# Reading a nanobody's interface with a DUF2188 protein

The target is a DUF2188 domain-containing protein from Caulobacterales, and the sequence used may be just one domain of it. The site consists mainly of beta strands, with neighbouring loops.

Target sequence: MDVEKPTAMQIIVAWRDNKWVVLRNTTEVGAYAYRMHAMDMARTLSAEAQADGLECYMLVREQNGRWEEYPCPKP

Starting binder, a 117-residue nanobody (VHH): EVQLVESGGGLVQPGRSLTLSCAASGFTVSTSLMGWYRQAPGKQRELVAAIVRSIIIYADSVKGRFTISRDNAKNSIYLQMNSLRPEDTALYYCAALPDTPDFKTYWGQGTQVTVSS

Numbering runs sequentially along each chain, not by an antibody scheme. At the start, the binder's CDR2 loop lies against target Y57, L59 and W67, while CDR3 covers target A14, R16, V21 and L23. Binder D99 forms salt bridges with target R16 and R61, and CDR1 and the framework add further contacts.

Every structure and outcome here is a computed prediction, not a laboratory measurement. Each variant carries substitutions in the binder and is compared with the baseline, the best design so far.

## 1. F103->M

Problem: Is the target predicted to be bound less tightly after F103->M in CDR3?

Solution: Yes, less tightly. Binder F103 rests against target A14, R16, V21 and L23, a largely nonpolar patch. Flexible methionine may fill it less well than a ring, but the variant cannot be placed reliably enough to tell. F103 stays.

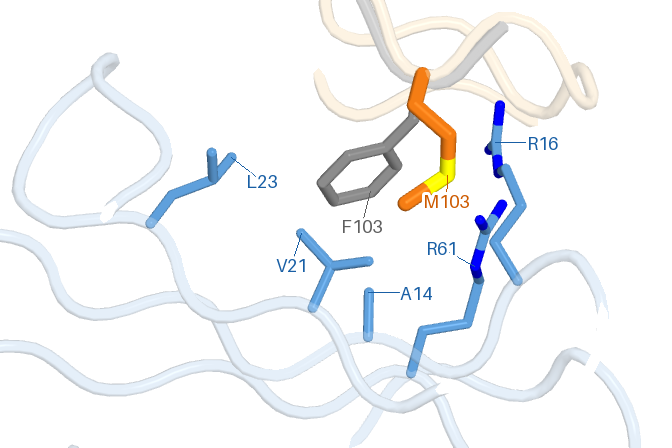
F103->M overlaid on the earlier pose, with the old side chain gray, the new one orange, and target A14, R16, V21, L23 and R61 blue. Here and below, any dashes link polar atoms that lie close in one sampled model; the text counts only contacts that most of the models share.

## 2. I55->F

Problem: What does I55->F in CDR2 do to predicted affinity?

Solution: It reduces it. Binder I55 sits against target L59, W67 and E68. Phenylalanine is also hydrophobic, but its flat ring may fit there less readily. With the new pose uncertain, that is only an inference. The baseline is unchanged.

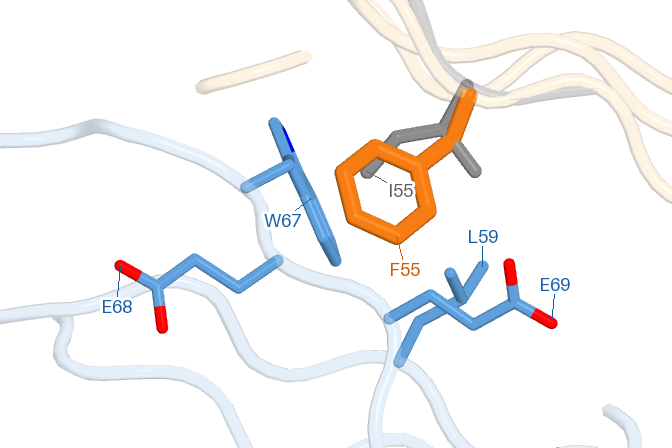
I55->F overlaid on the earlier pose, beside target L59, W67, E68 and E69.

## 3. F103->L

Problem: What happens to modelled binding in the F103->L variant?

Solution: It likely stays put. Branched, nonpolar leucine may cover the patch around target V21 and L23 better than methionine does, although no dependable pose confirms this. With nothing gained, the baseline keeps F103.

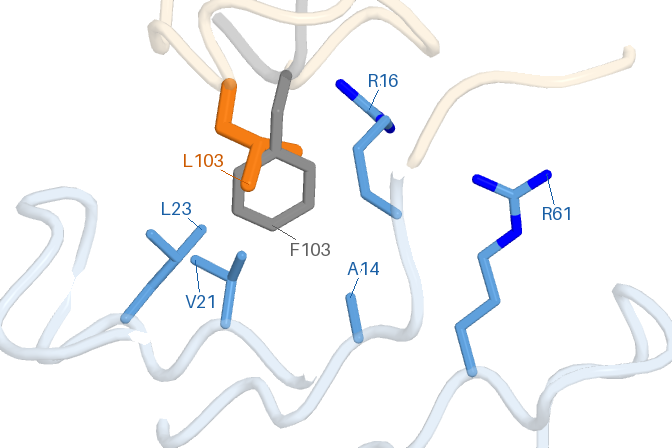
F103->L with target A14, R16, V21, L23 and R61.

## 4. V52->L

Problem: How is predicted binding affected by V52->L in CDR2?

Solution: Negatively. Binder V52 leans on target W67. Leucine adds a carbon and moves the branch away from the backbone, a shape that may suit this spot less well. Its own contacts are unresolved, and V52 is retained.

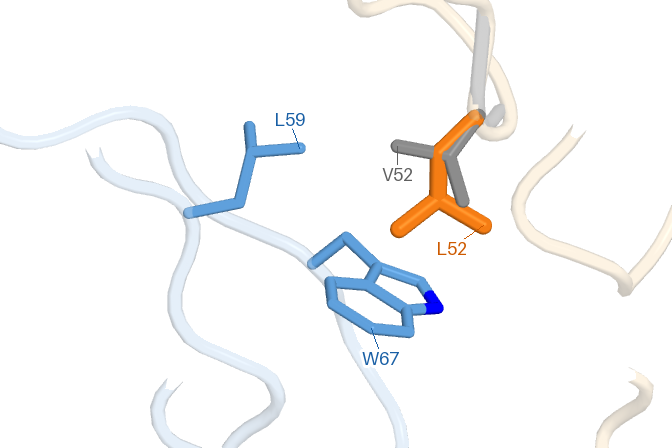
V52->L overlaid on the earlier pose, near target L59 and W67.

## 5. A59->T

Problem: What is the expected effect of A59->T, in CDR2, on binding?

Solution: It is expected to enhance binding. Alanine and threonine both only graze target E55 and Y57. Threonine brings a hydroxyl and a little more bulk to this edge of the interface, but the contacts do not explain the gain. T59 enters the baseline.

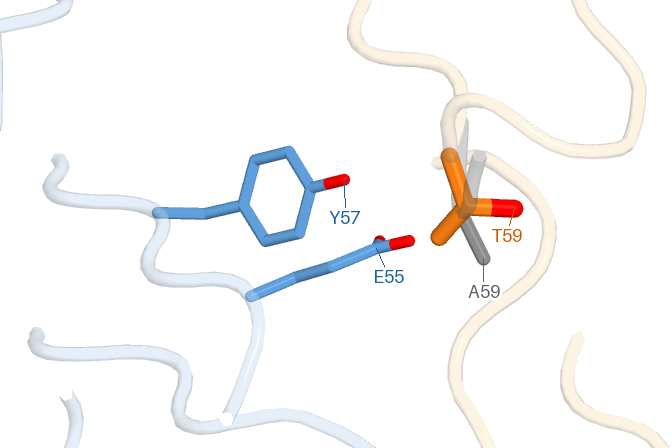
A59->T with target E55 and Y57.

## 6. I55->F

Problem: With T59 in the binder, does I55->F leave predicted binding intact?

Solution: No, it is predicted to impair binding severely. Isoleucine's contacts with target L59, W67 and E68 again give way to an uncertain pose. A second loss strengthens the inference that phenylalanine fits poorly here. I55 stays.

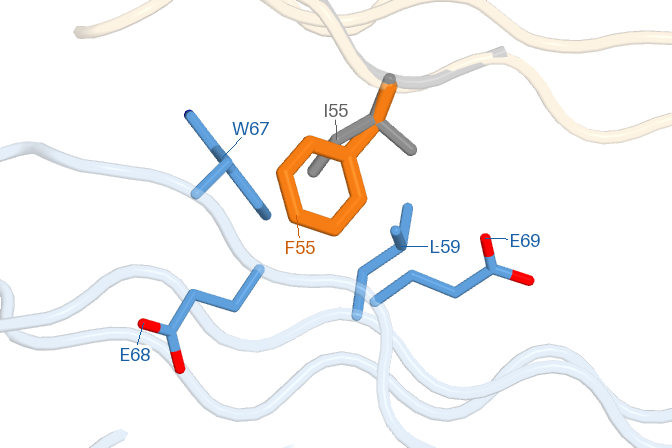
I55->F superimposed on the earlier pose, with target L59, W67, E68 and E69.

## 7. R53->E

Problem: Is the target expected to be bound less tightly after R53->E in CDR2?

Solution: No, far more tightly in the prediction. Binder R53 hardly reaches target W67, whereas E53 lies against target R66 and W67 and hydrogen bonds to the W67 backbone. Reversing the charge may relieve repulsion from target R66 and let the loop settle, though no salt bridge is modelled. E53 is carried forward.

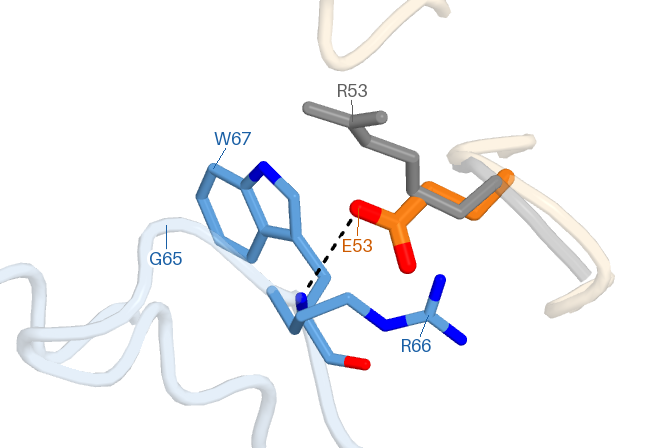
R53->E with target G65, R66 and W67.

## 8. I55->Y

Problem: What does I55->Y do to computed affinity for the target?

Solution: It reduces it sharply. In this baseline, binder I55 touches target L59, W67, E68 and E69. Tyrosine keeps only the two glutamates, while binder V52 picks up target L59. Losing the nonpolar contact between this position and target W67 is a plausible cause. The substitution is dropped.

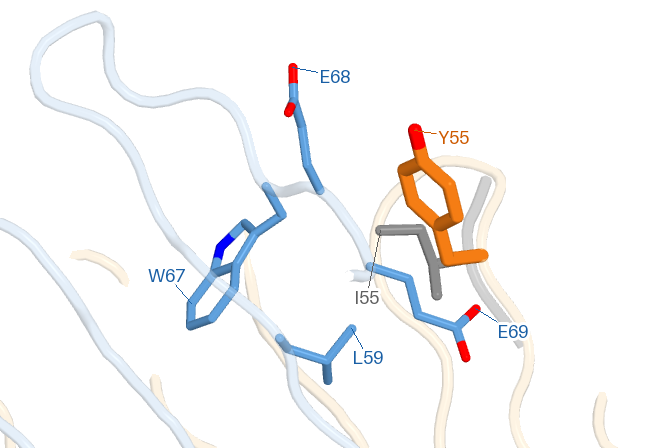
I55->Y with target L59, W67, E68 and E69.

## 9. T100->V/T105->Y

Problem: What happens to predicted binding in the CDR3 variant T100->V/T105->Y?

Solution: It likely goes up. Binder V100 keeps the backbone hydrogen bond to target R16. Where T105 meets only target T26, the larger Y105 also spans target I12 and L23, and binder L97 gains those two contacts as well. Meanwhile, binder P98 loses its hydrogen bond to target R16, and F103 loses target L23.

Broader hydrophobic coverage may explain the gain, but this variant cannot separate the two substitutions. Both join the baseline.

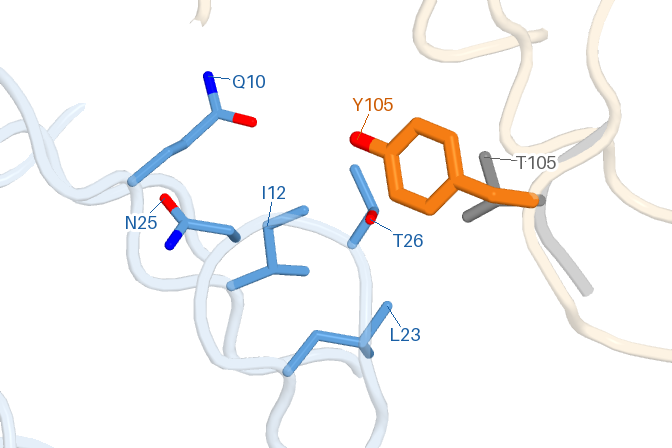
T105->Y with target Q10, I12, L23, N25 and T26.

## 10. V52->I/E53->V

Problem: How is modelled binding affected by V52->I/E53->V in CDR2?

Solution: It isn't, really. Binder I52 keeps target W67 and adds L59, while V53 gives up glutamate's hold on target R66 and W67. Elsewhere, binder L33 loses target W67, L97 loses target I12, and a backbone hydrogen bond to target R16 passes from binder V100 to D99. Gains and losses may cancel, so neither substitution is shown to be neutral alone. Neither is kept.

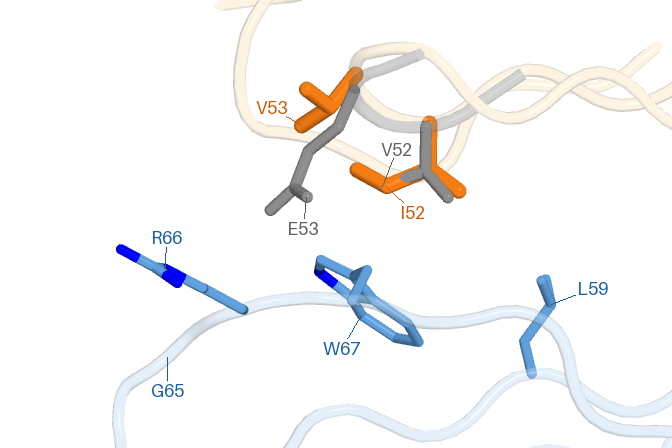
V52->I/E53->V with target L59, G65, R66 and W67.

## 11. I55->Y

Problem: With V100 and Y105 in the binder, what is the expected effect of I55->Y?

Solution: It is expected to have essentially no effect. Tyrosine again loses target L59, but now holds W67 along with E68 and E69. Keeping the tryptophan contact may account for the difference from variant 8: the same substitution can fare differently on another baseline. I55 remains.

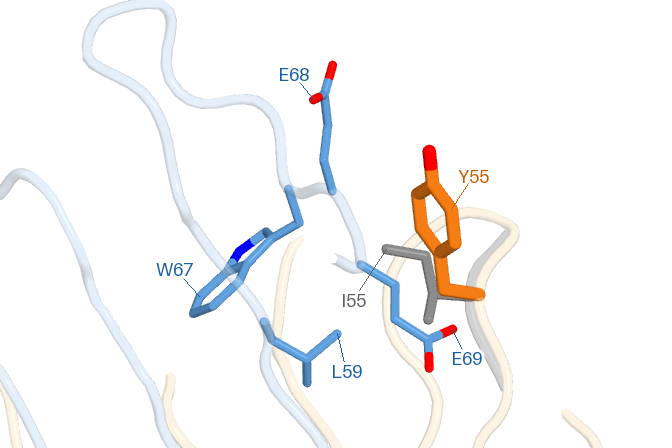
I55->Y beside target L59, W67, E68 and E69.

## 12. Y58->I

Problem: Does Y58->I in CDR2 leave predicted binding intact?

Solution: Yes, essentially untouched. Binder Y58 hydrogen bonds to target Y57 through its backbone, and I58 does the same. A main-chain contact does not require the ring, which probably explains the tolerance. The baseline keeps Y58.

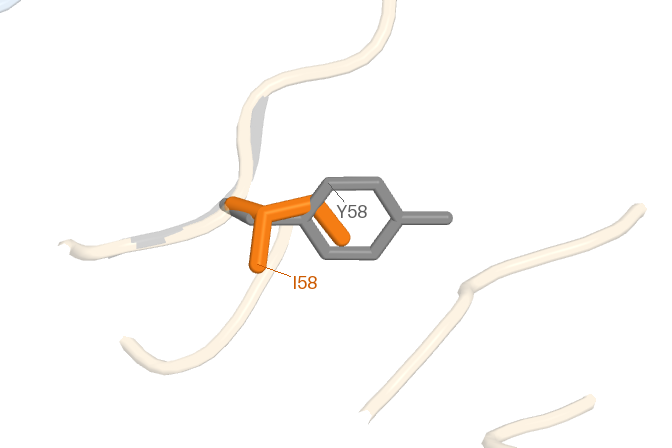
Y58->I, with no target residue near enough to be drawn.

## 13. Y105->S

Problem: Is the target predicted to be bound less tightly after Y105->S in CDR3?

Solution: Yes, far less tightly. Tyrosine covers target I12, L23 and T26, whereas small, polar serine only brushes T26. Binder L97 also loses target I12. New hydrogen bonds from binder Y37 and E46 to target Q10 and T7, respectively, do not make up the difference. This suggests that the nonpolar patch needs a large side chain over it. Y105 stays.

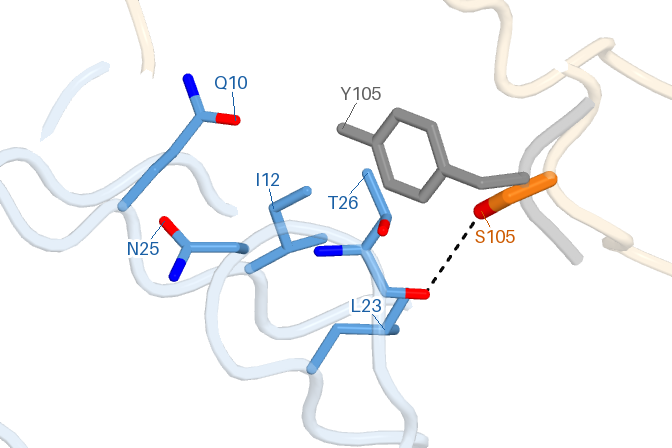
Y105->S with target Q10, I12, L23, N25 and T26.

## 14. I55->L/Y58->L

Problem: What does I55->L/Y58->L in CDR2 do to predicted affinity?

Solution: It leaves it about the same. Binder L55 loses target L59 but retains W67, E68 and E69, and L58 preserves the backbone hydrogen bond to target Y57. This fits the idea that binder position 55 depends more on target W67 than on L59. Neither substitution is adopted.

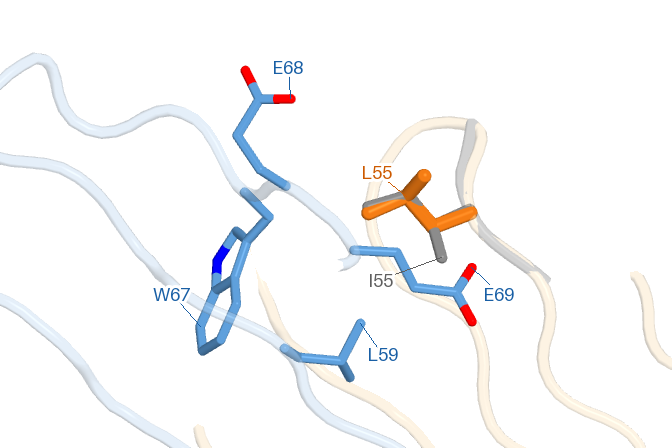
I55->L with target L59, W67, E68 and E69.

## 15. T59->A/F103->L

Problem: What happens to computed binding in the T59->A/F103->L variant, which alters CDR2 and CDR3?

Solution: It likely goes down a long way. Binder L103 keeps phenylalanine's contacts with target A14, R16 and V21. T59 skims target A8, E55 and Y57, and A59 only E55. In the framework, binder G42 and Q44 lose backbone hydrogen bonds with target E4, and Q44 loses target V3, while Y37 gains target Q10 and L47 gains target Y57.

The framework may be shifting, but this pair does not show which substitution is responsible. The baseline stands.

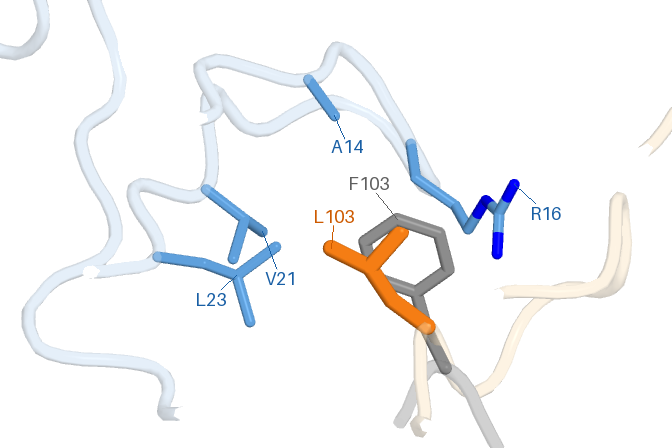
F103->L with target A14, R16, V21 and L23.

## 16. F103->R

Problem: How is predicted binding affected by F103->R in CDR3?

Solution: Negatively. Arginine keeps target R16 and V21 and forms a salt bridge with target E28, but loses A14. Binder D99 loses its salt bridge to target R16, and L97 loses target L23, although binder Y37 and P98 gain hydrogen bonds to target Q10 and R16. A positive charge beside target R16 may disturb more than the new ion pair repays. F103 is retained.

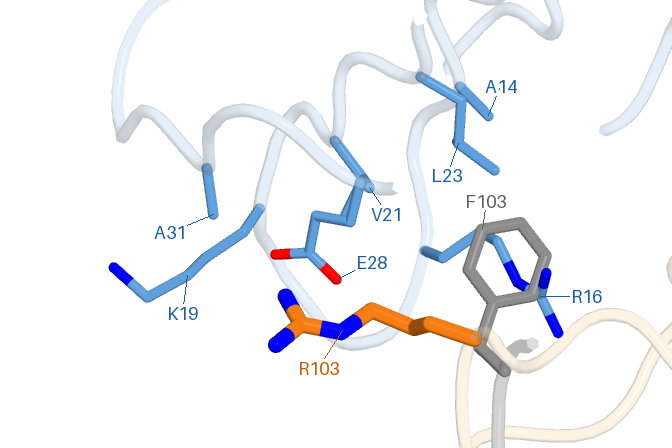
F103->R with target residues including A14, R16, V21, L23 and E28.

## 17. T59->A

Problem: What is the expected effect of T59->A alone on binding?

Solution: It is expected to diminish binding. Alanine still grazes target E55 and Y57, though no longer A8. Binder Q44 loses its backbone hydrogen bond with target E4, E46 loses target P6, L47 moves from target Q10 to Y57, and Y37 gains a hydrogen bond to target Q10. Threonine may therefore act indirectly, through how the framework sits.

The drop is smaller than in variant 15, suggesting that F103->L adds a cost there despite its neutral result in variant 3. T59 stays.

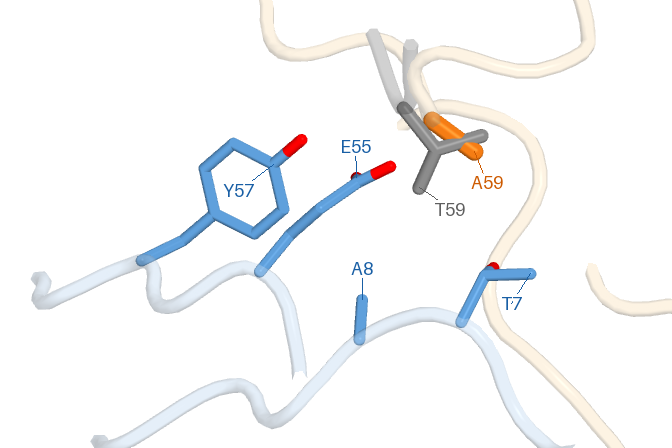
T59->A with target T7, A8, E55 and Y57.

## The best design

Variant 9 is the overall best, carrying R53->E/A59->T/T100->V/T105->Y relative to the start. It is predicted to bind far better than the starting nanobody, and its interface is modelled with confidence.

Its sequence: EVQLVESGGGLVQPGRSLTLSCAASGFTVSTSLMGWYRQAPGKQRELVAAIVESIIIYTDSVKGRFTISRDNAKNSIYLQMNSLRPEDTALYYCAALPDVPDFKYYWGQGTQVTVSS

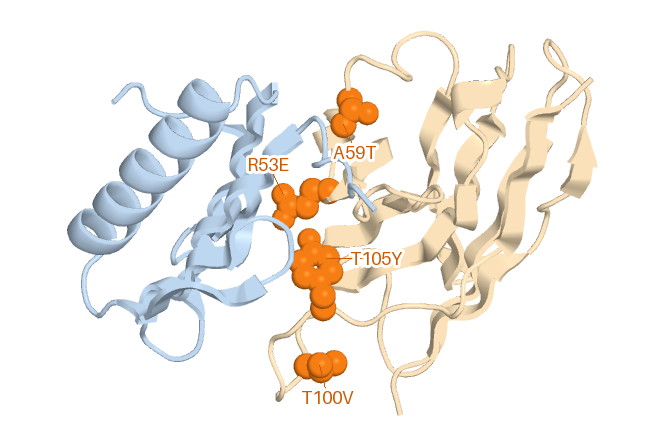
The whole complex, with the target pale blue, the binder pale orange, and the side chains from R53->E/A59->T/T100->V/T105->Y as orange spheres.

## What this target wants from a binder

In CDR3, the predictions favor broad side chains over the target's nonpolar strand surface: Y105 across target I12, L23 and T26, and F103 on target A14, R16 and V21. Nearby, binder D99 pairs with target R16 and R61, though it is never substituted. Binder V100 bonds through its backbone, and its side chain's contribution is not isolated.

In CDR2, they favor close contact with target W67. That means a beta-branched residue such as valine at binder position 52, glutamate over arginine at 53, and an aliphatic residue such as isoleucine at 55. Position 58 tolerates isoleucine or leucine, while 59 favors threonine over alanine despite little direct contact. In the best model, the binder's framework also holds the target's N-terminal loop from V3 to T7.

The predictions argue against serine at binder position 105, methionine or arginine at 103, leucine at 52 and phenylalanine at 55. Tyrosine at 55 and leucine at 103 appear to depend on context and are neutral at best. A new salt bridge or hydrogen bond is no assurance of better predicted binding when existing packing is lost with it.